The target is a Gfo/Idh/MocA family oxidoreductase from Vibrio, possibly a single domain of it.

Target sequence: MIKWGVIGPGRIAHNFARGISVTKDAVIHAVASRNKQRAQQFADEYRIATVYGDYQALTQDHDIDIIYIATPHAFHYEQA

Starting nanobody, numbered sequentially along the chain: EVQLVESGGGLVQAGGSLRLSCVASGITVELSLLAWYRQPPGNERDWVATIVVGIILYADSVKGRFTVSRDNAKNTLYLQMNSLEPEDTATYYCWDFDNDIWGQGTLVTVSS

The predicted pose of the binder on its target:
Amino acid sequence: MIKWGVIGPGRIAHNFARGISVTKDAVIHAVASRNKQRAQQFADEYRIATVYGDYQALTQDHDIDIIYIATPHAFHYEQA
Amino acid sequence: EVQLVESGGGLVQAGGSLRLSCVASGITVELSLLAWYRQPPGNERDWVATIVVGIILYADSVKGRFTVSRDNAKNTLYLQMNSLEPEDTATYYCWDFDNDIWGQGTLVTVSS
């Protein structure tokens, strides 16, 4: 089970989340945005358990295997 | 109110260097998801780099030549541009994801 964190819950993050929702070997564990209302709405829509209003808090979450950074050019950063 | 103000653009010869600044107010640069974009004359805006926390990502076209940094005391985001080429000619913008705010841009012209 691969546990994802999402930074930047915008339009591209929604496409990613829909893809993960049909995958049995991955889940979105957490989402972060400085706009807490946007992050909470994203988490409610995709049933994400953890919402951070602070990007650093997400990067320090040890339950996250990989971070999806969803700017207009989607990128992912593997935590090590 | 969130504002971003770019500066440091100008005319530079190919192979030269330039450092752009993006001074922020209404947000804390250290805590923000920020990006540099550029718009070449007659073209759409292209992504250059993104910074969030300790993570910095670069477009392939600038990787190894451009460096993003922050000065938290001045609440400023920097773009250090080295080995400049004529195709780097563009108006450069900083962008704050969470507020969807763009600066006014700073023009960089690289001559051959």

All structures and outcomes here were computed, and none was confirmed by experiment.

Against the running best, initially the starting nanobody, L33W+V52F likely lost on binding by a wide margin. Binder L33 had packed against target Y55 and T71, and binder V52 against target I7 and Y55. The variant could not be docked reliably, perhaps because two added rings crowded this patch.

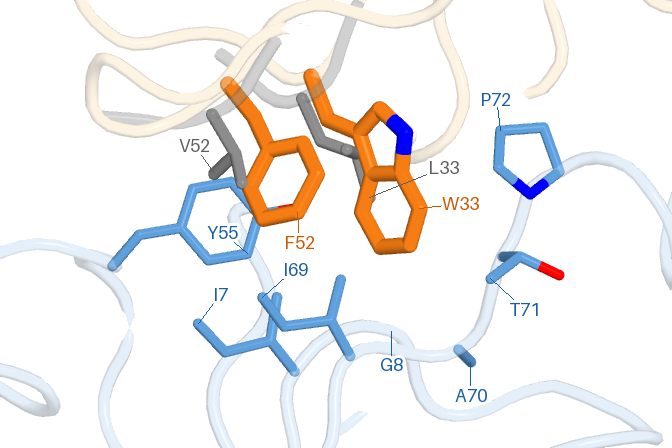
L33W+V52F near target I7, Y55 and T71, with old side chains gray, new ones orange and target residues blue. Throughout, dashed lines are the polar contacts of just the one model drawn; the description keeps to bonds found in a majority of the models.

The L57F+F97M variant was predicted to bind more weakly than the running best. In CDR2, F57 kept the leucine's contacts with target I69 and F75. In CDR3, M97 traded target G8 and P9 for T71 and P72, while binder I55 lost target I69. Either edit could have been responsible.

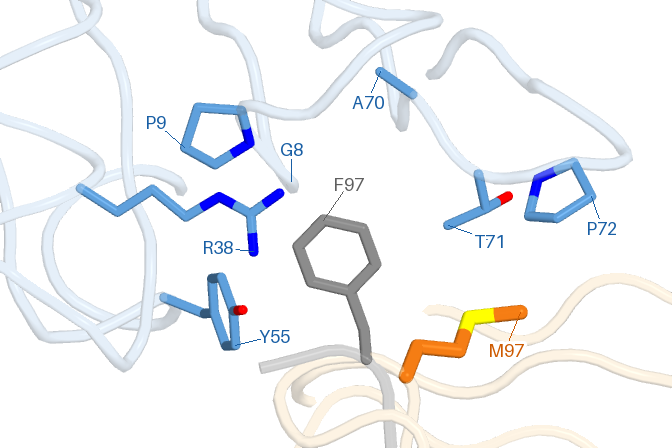
F97M near target G8, P9, T71 and P72.

With S32P+T50V in place, modelled binding was far weaker. Binder S32 had only grazed target Y55, and binder T50 target T71, so these contacts hardly explained why no dependable complex emerged. Proline may have distorted CDR1.

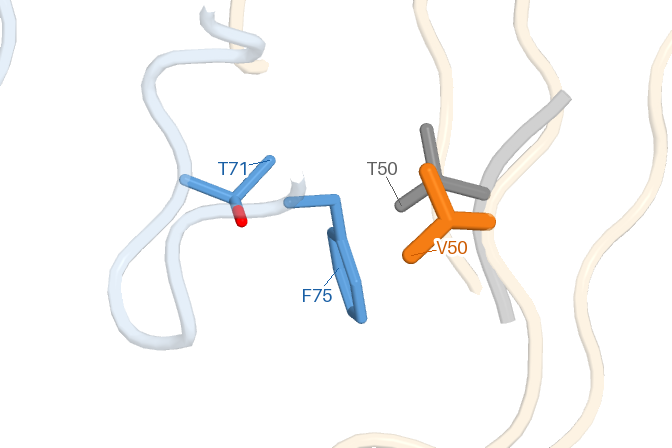
T50V near target T71 and F75.

The prediction for L33F+F97V was that binding went down. Binder F33 added target I7, G8 and I69 to the leucine's partners, but V97 gave up target G8 and P9 and merely brushed A70. Broader packing at one position did not ensure a better interface.

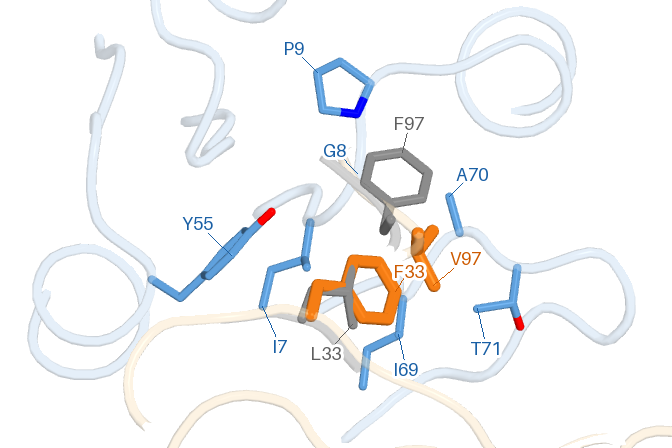
L33F+F97V near target I7, G8, Y55 and A70.

D98N appeared to compromise predicted binding. Binder D98 had hydrogen-bonded to target S33, Y55 and the backbone of R34, whereas asparagine kept only the packing against R34. Since the two side chains are similar in size, this lone edit suggested that the charged carboxylate mattered.

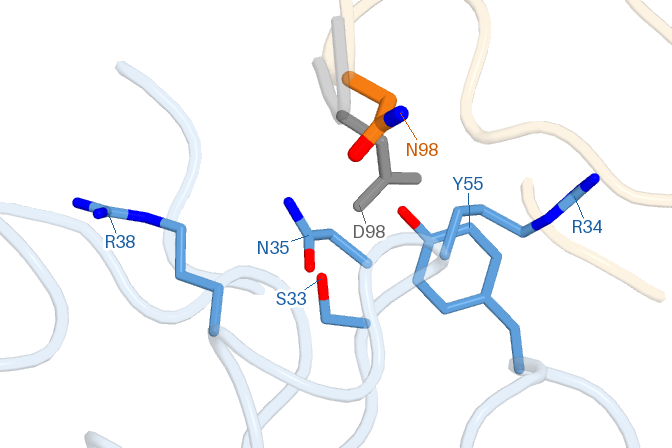
D98N near target S33, R34 and Y55.

Against the running best, F97M+D98P likely lost heavily on binding, and the model found no convincing arrangement. Proline removed the carboxylate that had bonded to target S33, R34 and Y55 and may have bent CDR3, while methionine replaced the ring beside target G8 and P9.

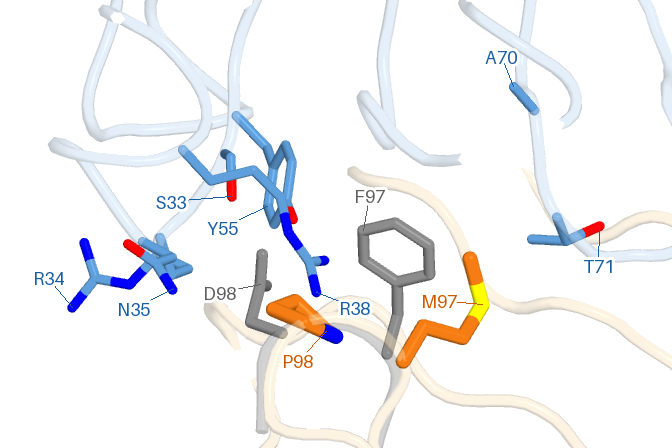
F97M+D98P laid onto the earlier design's pose, near target S33, R34 and Y55.

The T50I+F97L variant was expected to bind more weakly. Binder I50 packed against target T71 and F75, and binder D46 gained a hydrogen bond to target H73. However, L97 exchanged target G8 and P9 for T71, and binder D98 lost its bond to the target R34 backbone. These and other losses apparently outweighed the gains.

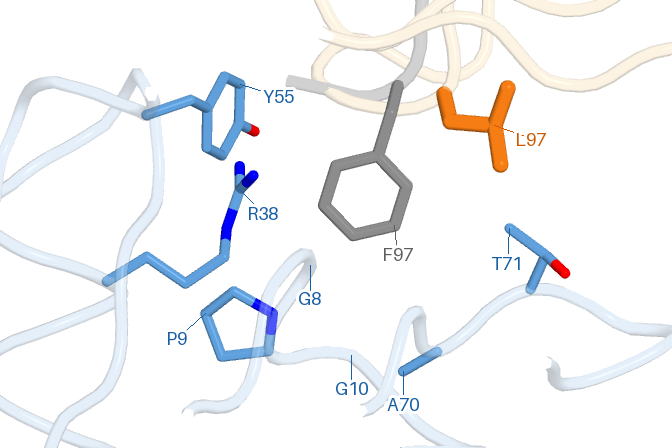
F97L near target G8, P9 and T71.

With I55P in place, computed binding was weaker. The CDR2 isoleucine had packed against target I69 and Y77, but proline reached only Y77, and binder V52 also lost target I7. The short, rigid residue may have shifted the loop on this hydrophobic surface.

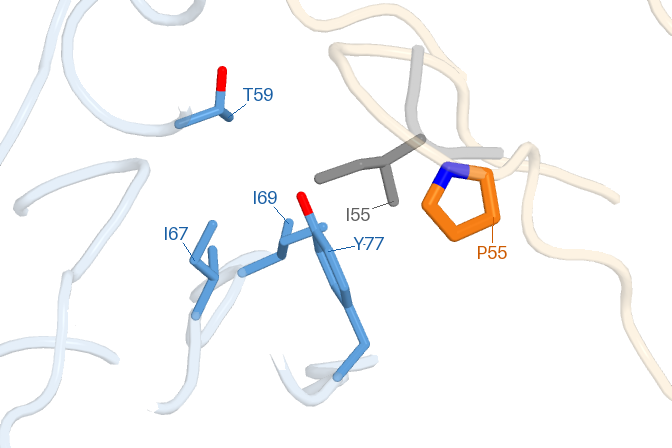
I55P near target I69 and Y77.

For L57I, predicted binding was flat. Isoleucine kept the contact with target F75 and dropped the one with I69, which suggested that binder position 57 did not need to reach I69. The starting nanobody remained the running best.

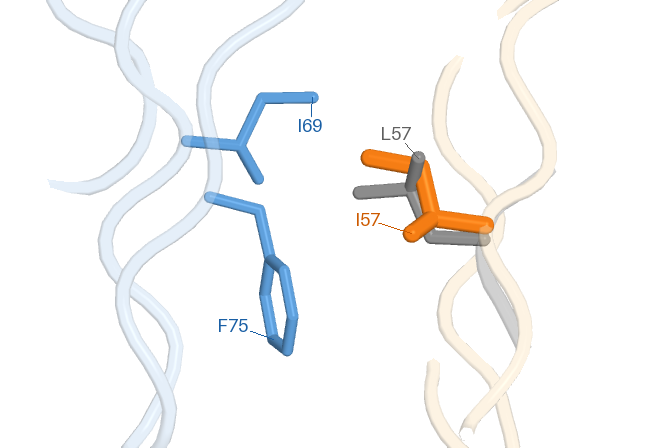
L57I near target I69 and F75.

S32I+D98T appeared to compromise modelled binding severely, leaving no trustworthy complex. Isoleucine replaced a serine that had scarcely met target Y55, and threonine removed the charge beside target R34. The latter fitted the result for D98N, though the two edits could not be separated.

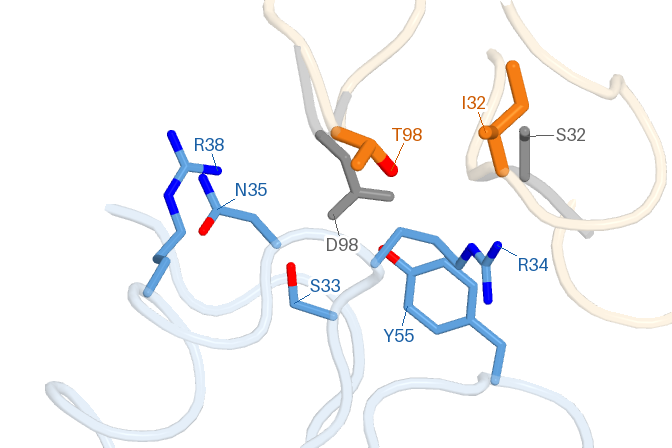
S32I+D98T laid onto the earlier design's pose, near target S33, R34 and Y55.

Against the running best, L31V+F97N likely tied on binding and was not kept. Binder V31 still packed against target R34, while N97 left target G8 and P9 and made a backbone hydrogen bond to target R38. That bond may have offset the lost packing, so the ring was not indispensable.

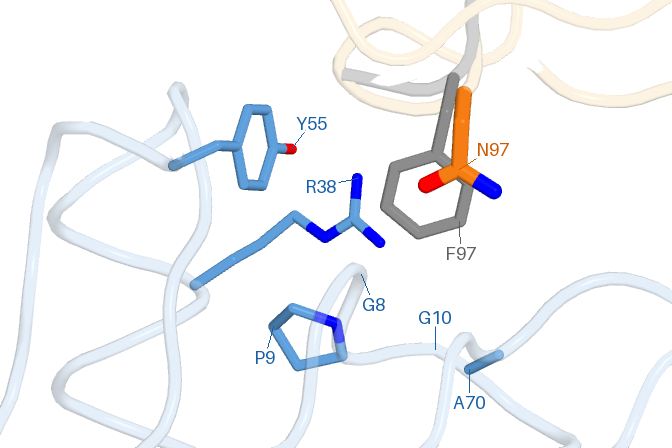
F97N near target G8, P9 and R38.

The L33M+I55L variant was predicted to bind on par with the running best, which stayed unchanged. Binder M33 held target Y55 and swapped T71 for G8, while binder L55 kept only target Y77. Framework W47 picked up target T71 and P72 as binder W95 lost P72, so the packing seemed mostly redistributed.

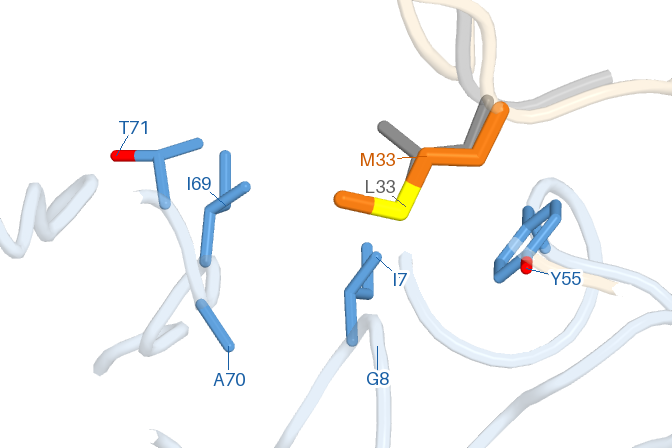
L33M near target G8, Y55 and T71.

With L33T+I55W in place, expected binding was much weaker, and the nanobody could not be placed with confidence. Threonine put a hydroxyl where leucine had met target Y55 and T71, and tryptophan added bulk beside target I69 and Y77. Either polarity or crowding could have been the cause.

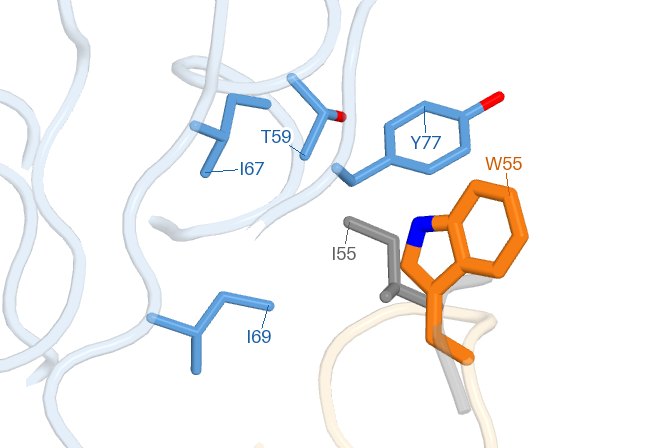
I55W near target I69 and Y77.

For S32E, predicted binding went up. Where the CDR1 serine had only skimmed target Y55, glutamate packed against target R34 and formed a salt bridge with it. Binder L33 also gained target I7, although binder D98 stopped packing against target Y55. A long, acidic side chain evidently suited the arginine, and this variant became the running best.

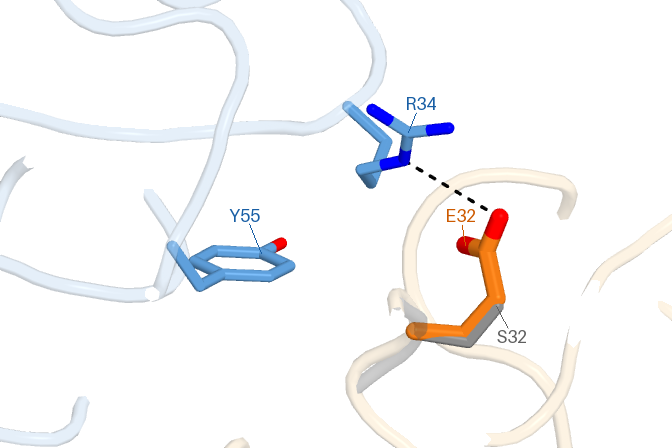
S32E near target R34 and Y55.

V52Y+I55L, added to that design, appeared to compromise computed binding badly, with no credible docking. Leucine at binder position 55 had been tolerated alongside L33M, so suspicion fell on the tyrosine. As with V52F, a ring may not have fitted where valine met target I7 and Y55.

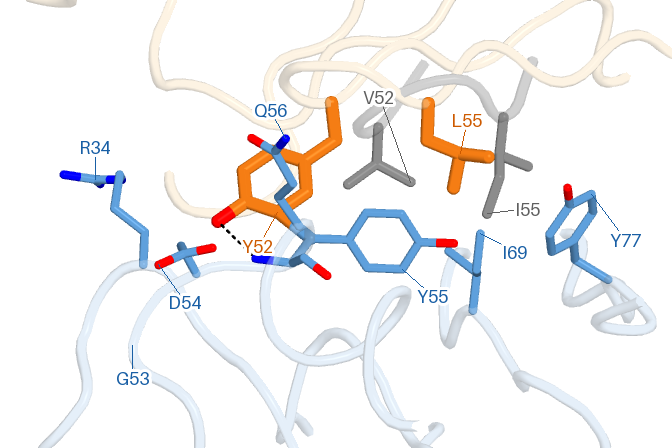
V52Y+I55L near target Y55, I69 and Y77.

Against the running best, I56T+L57N likely won on binding. Binder position 56, previously without a steady partner, now lightly touched target F75. N57 kept F75 and released I69, and binder T50 and I55 also packed against F75. CDR2 seemed to settle around that ring, although binder I55 lost target I69 and framework Y37 lost target P72. Neither edit could be credited alone, and both were carried forward with S32E.

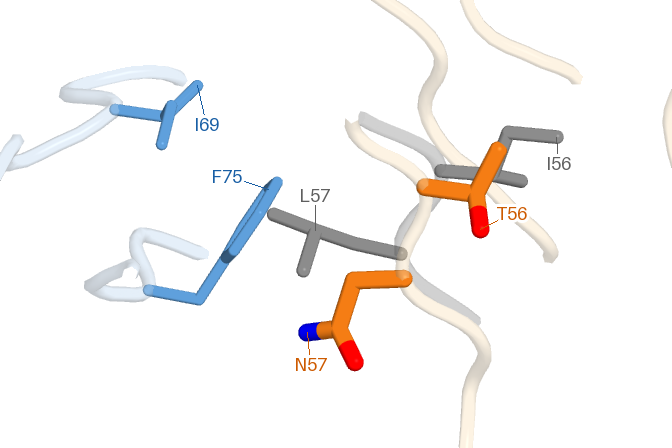
I56T+L57N near target I69 and F75.

The L33V+G54Y variant was expected to bind more strongly than the running best. Binder V33 kept target Y55 but gave up I7 and T71. Binder Y54, replacing a glycine with no steady contact, packed against target T59 and Y77 and hydrogen-bonded to Q79. Binder L31 gained a backbone hydrogen bond to target R34, while binder D98 lost its bonds to target S33 and the R34 backbone. The tyrosine's new reach was a plausible but untested explanation, and both edits were kept.

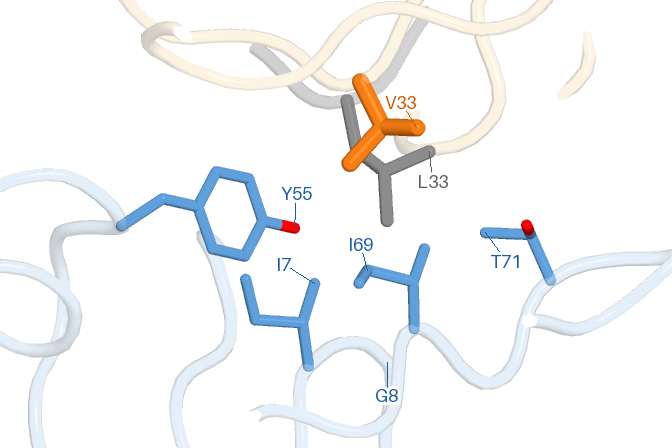
L33V near target I7, Y55 and T71.

With I55V+F97I in place, predicted binding was far weaker than for the running best. Binder V55 still met target F75 and Y77, but I97 kept only target T71, losing G8 and P72. Binder V52 lost target I7, and binder Y54 its bond to target Q79. Two smaller side chains may have loosened both loops.

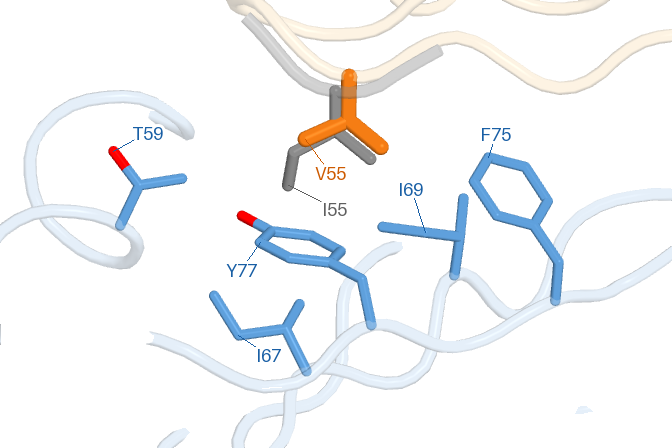
I55V near target F75 and Y77.

The best design overall was S32E+L33V+G54Y+I56T+L57N, with a confidently modelled interface and predicted binding far stronger than at the start.

Final sequence: EVQLVESGGGLVQAGGSLRLSCVASGITVELEVLAWYRQPPGNERDWVATIVVYITNYADSVKGRFTVSRDNAKNTLYLQMNSLEPEDTATYYCWDFDNDIWGQGTLVTVSS

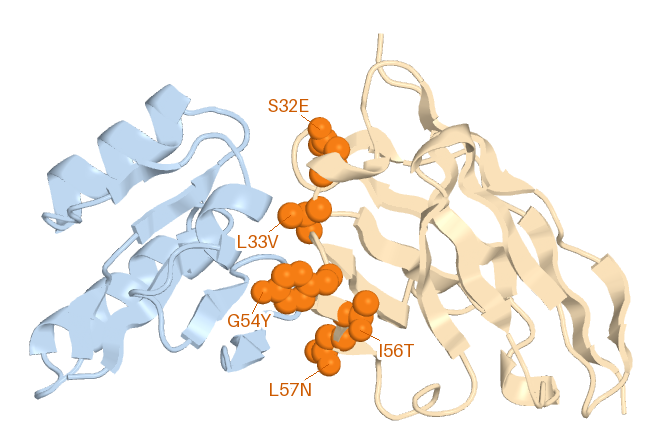
The final complex, with the target pale blue, the binder pale orange and side chains that differ from the start as orange spheres.

For this target, the predictions favored acidic side chains around its R34: binder E32 for a salt bridge, and D98 to pack there and hydrogen-bond to target Y55. They favored compact hydrophobic residues at binder positions 33, 52 and 53 around target Y55, with isoleucine at binder position 55 against target F75 and Y77. Tyrosine at binder position 54 reached target T59, Y77 and Q79, and small polar residues at binder positions 56 and 57 were accommodated beside target F75. Binder W47, W95 and F97 supplied aromatic packing across target G8 and T71 to H73.

The predictions argued against removing the charge at binder position 98 or placing proline at binder position 55. Less certainly, because those edits came in pairs, they disfavored rings at binder positions 33 and 52, tryptophan at 55, proline or isoleucine at 32, and aliphatic replacements for F97.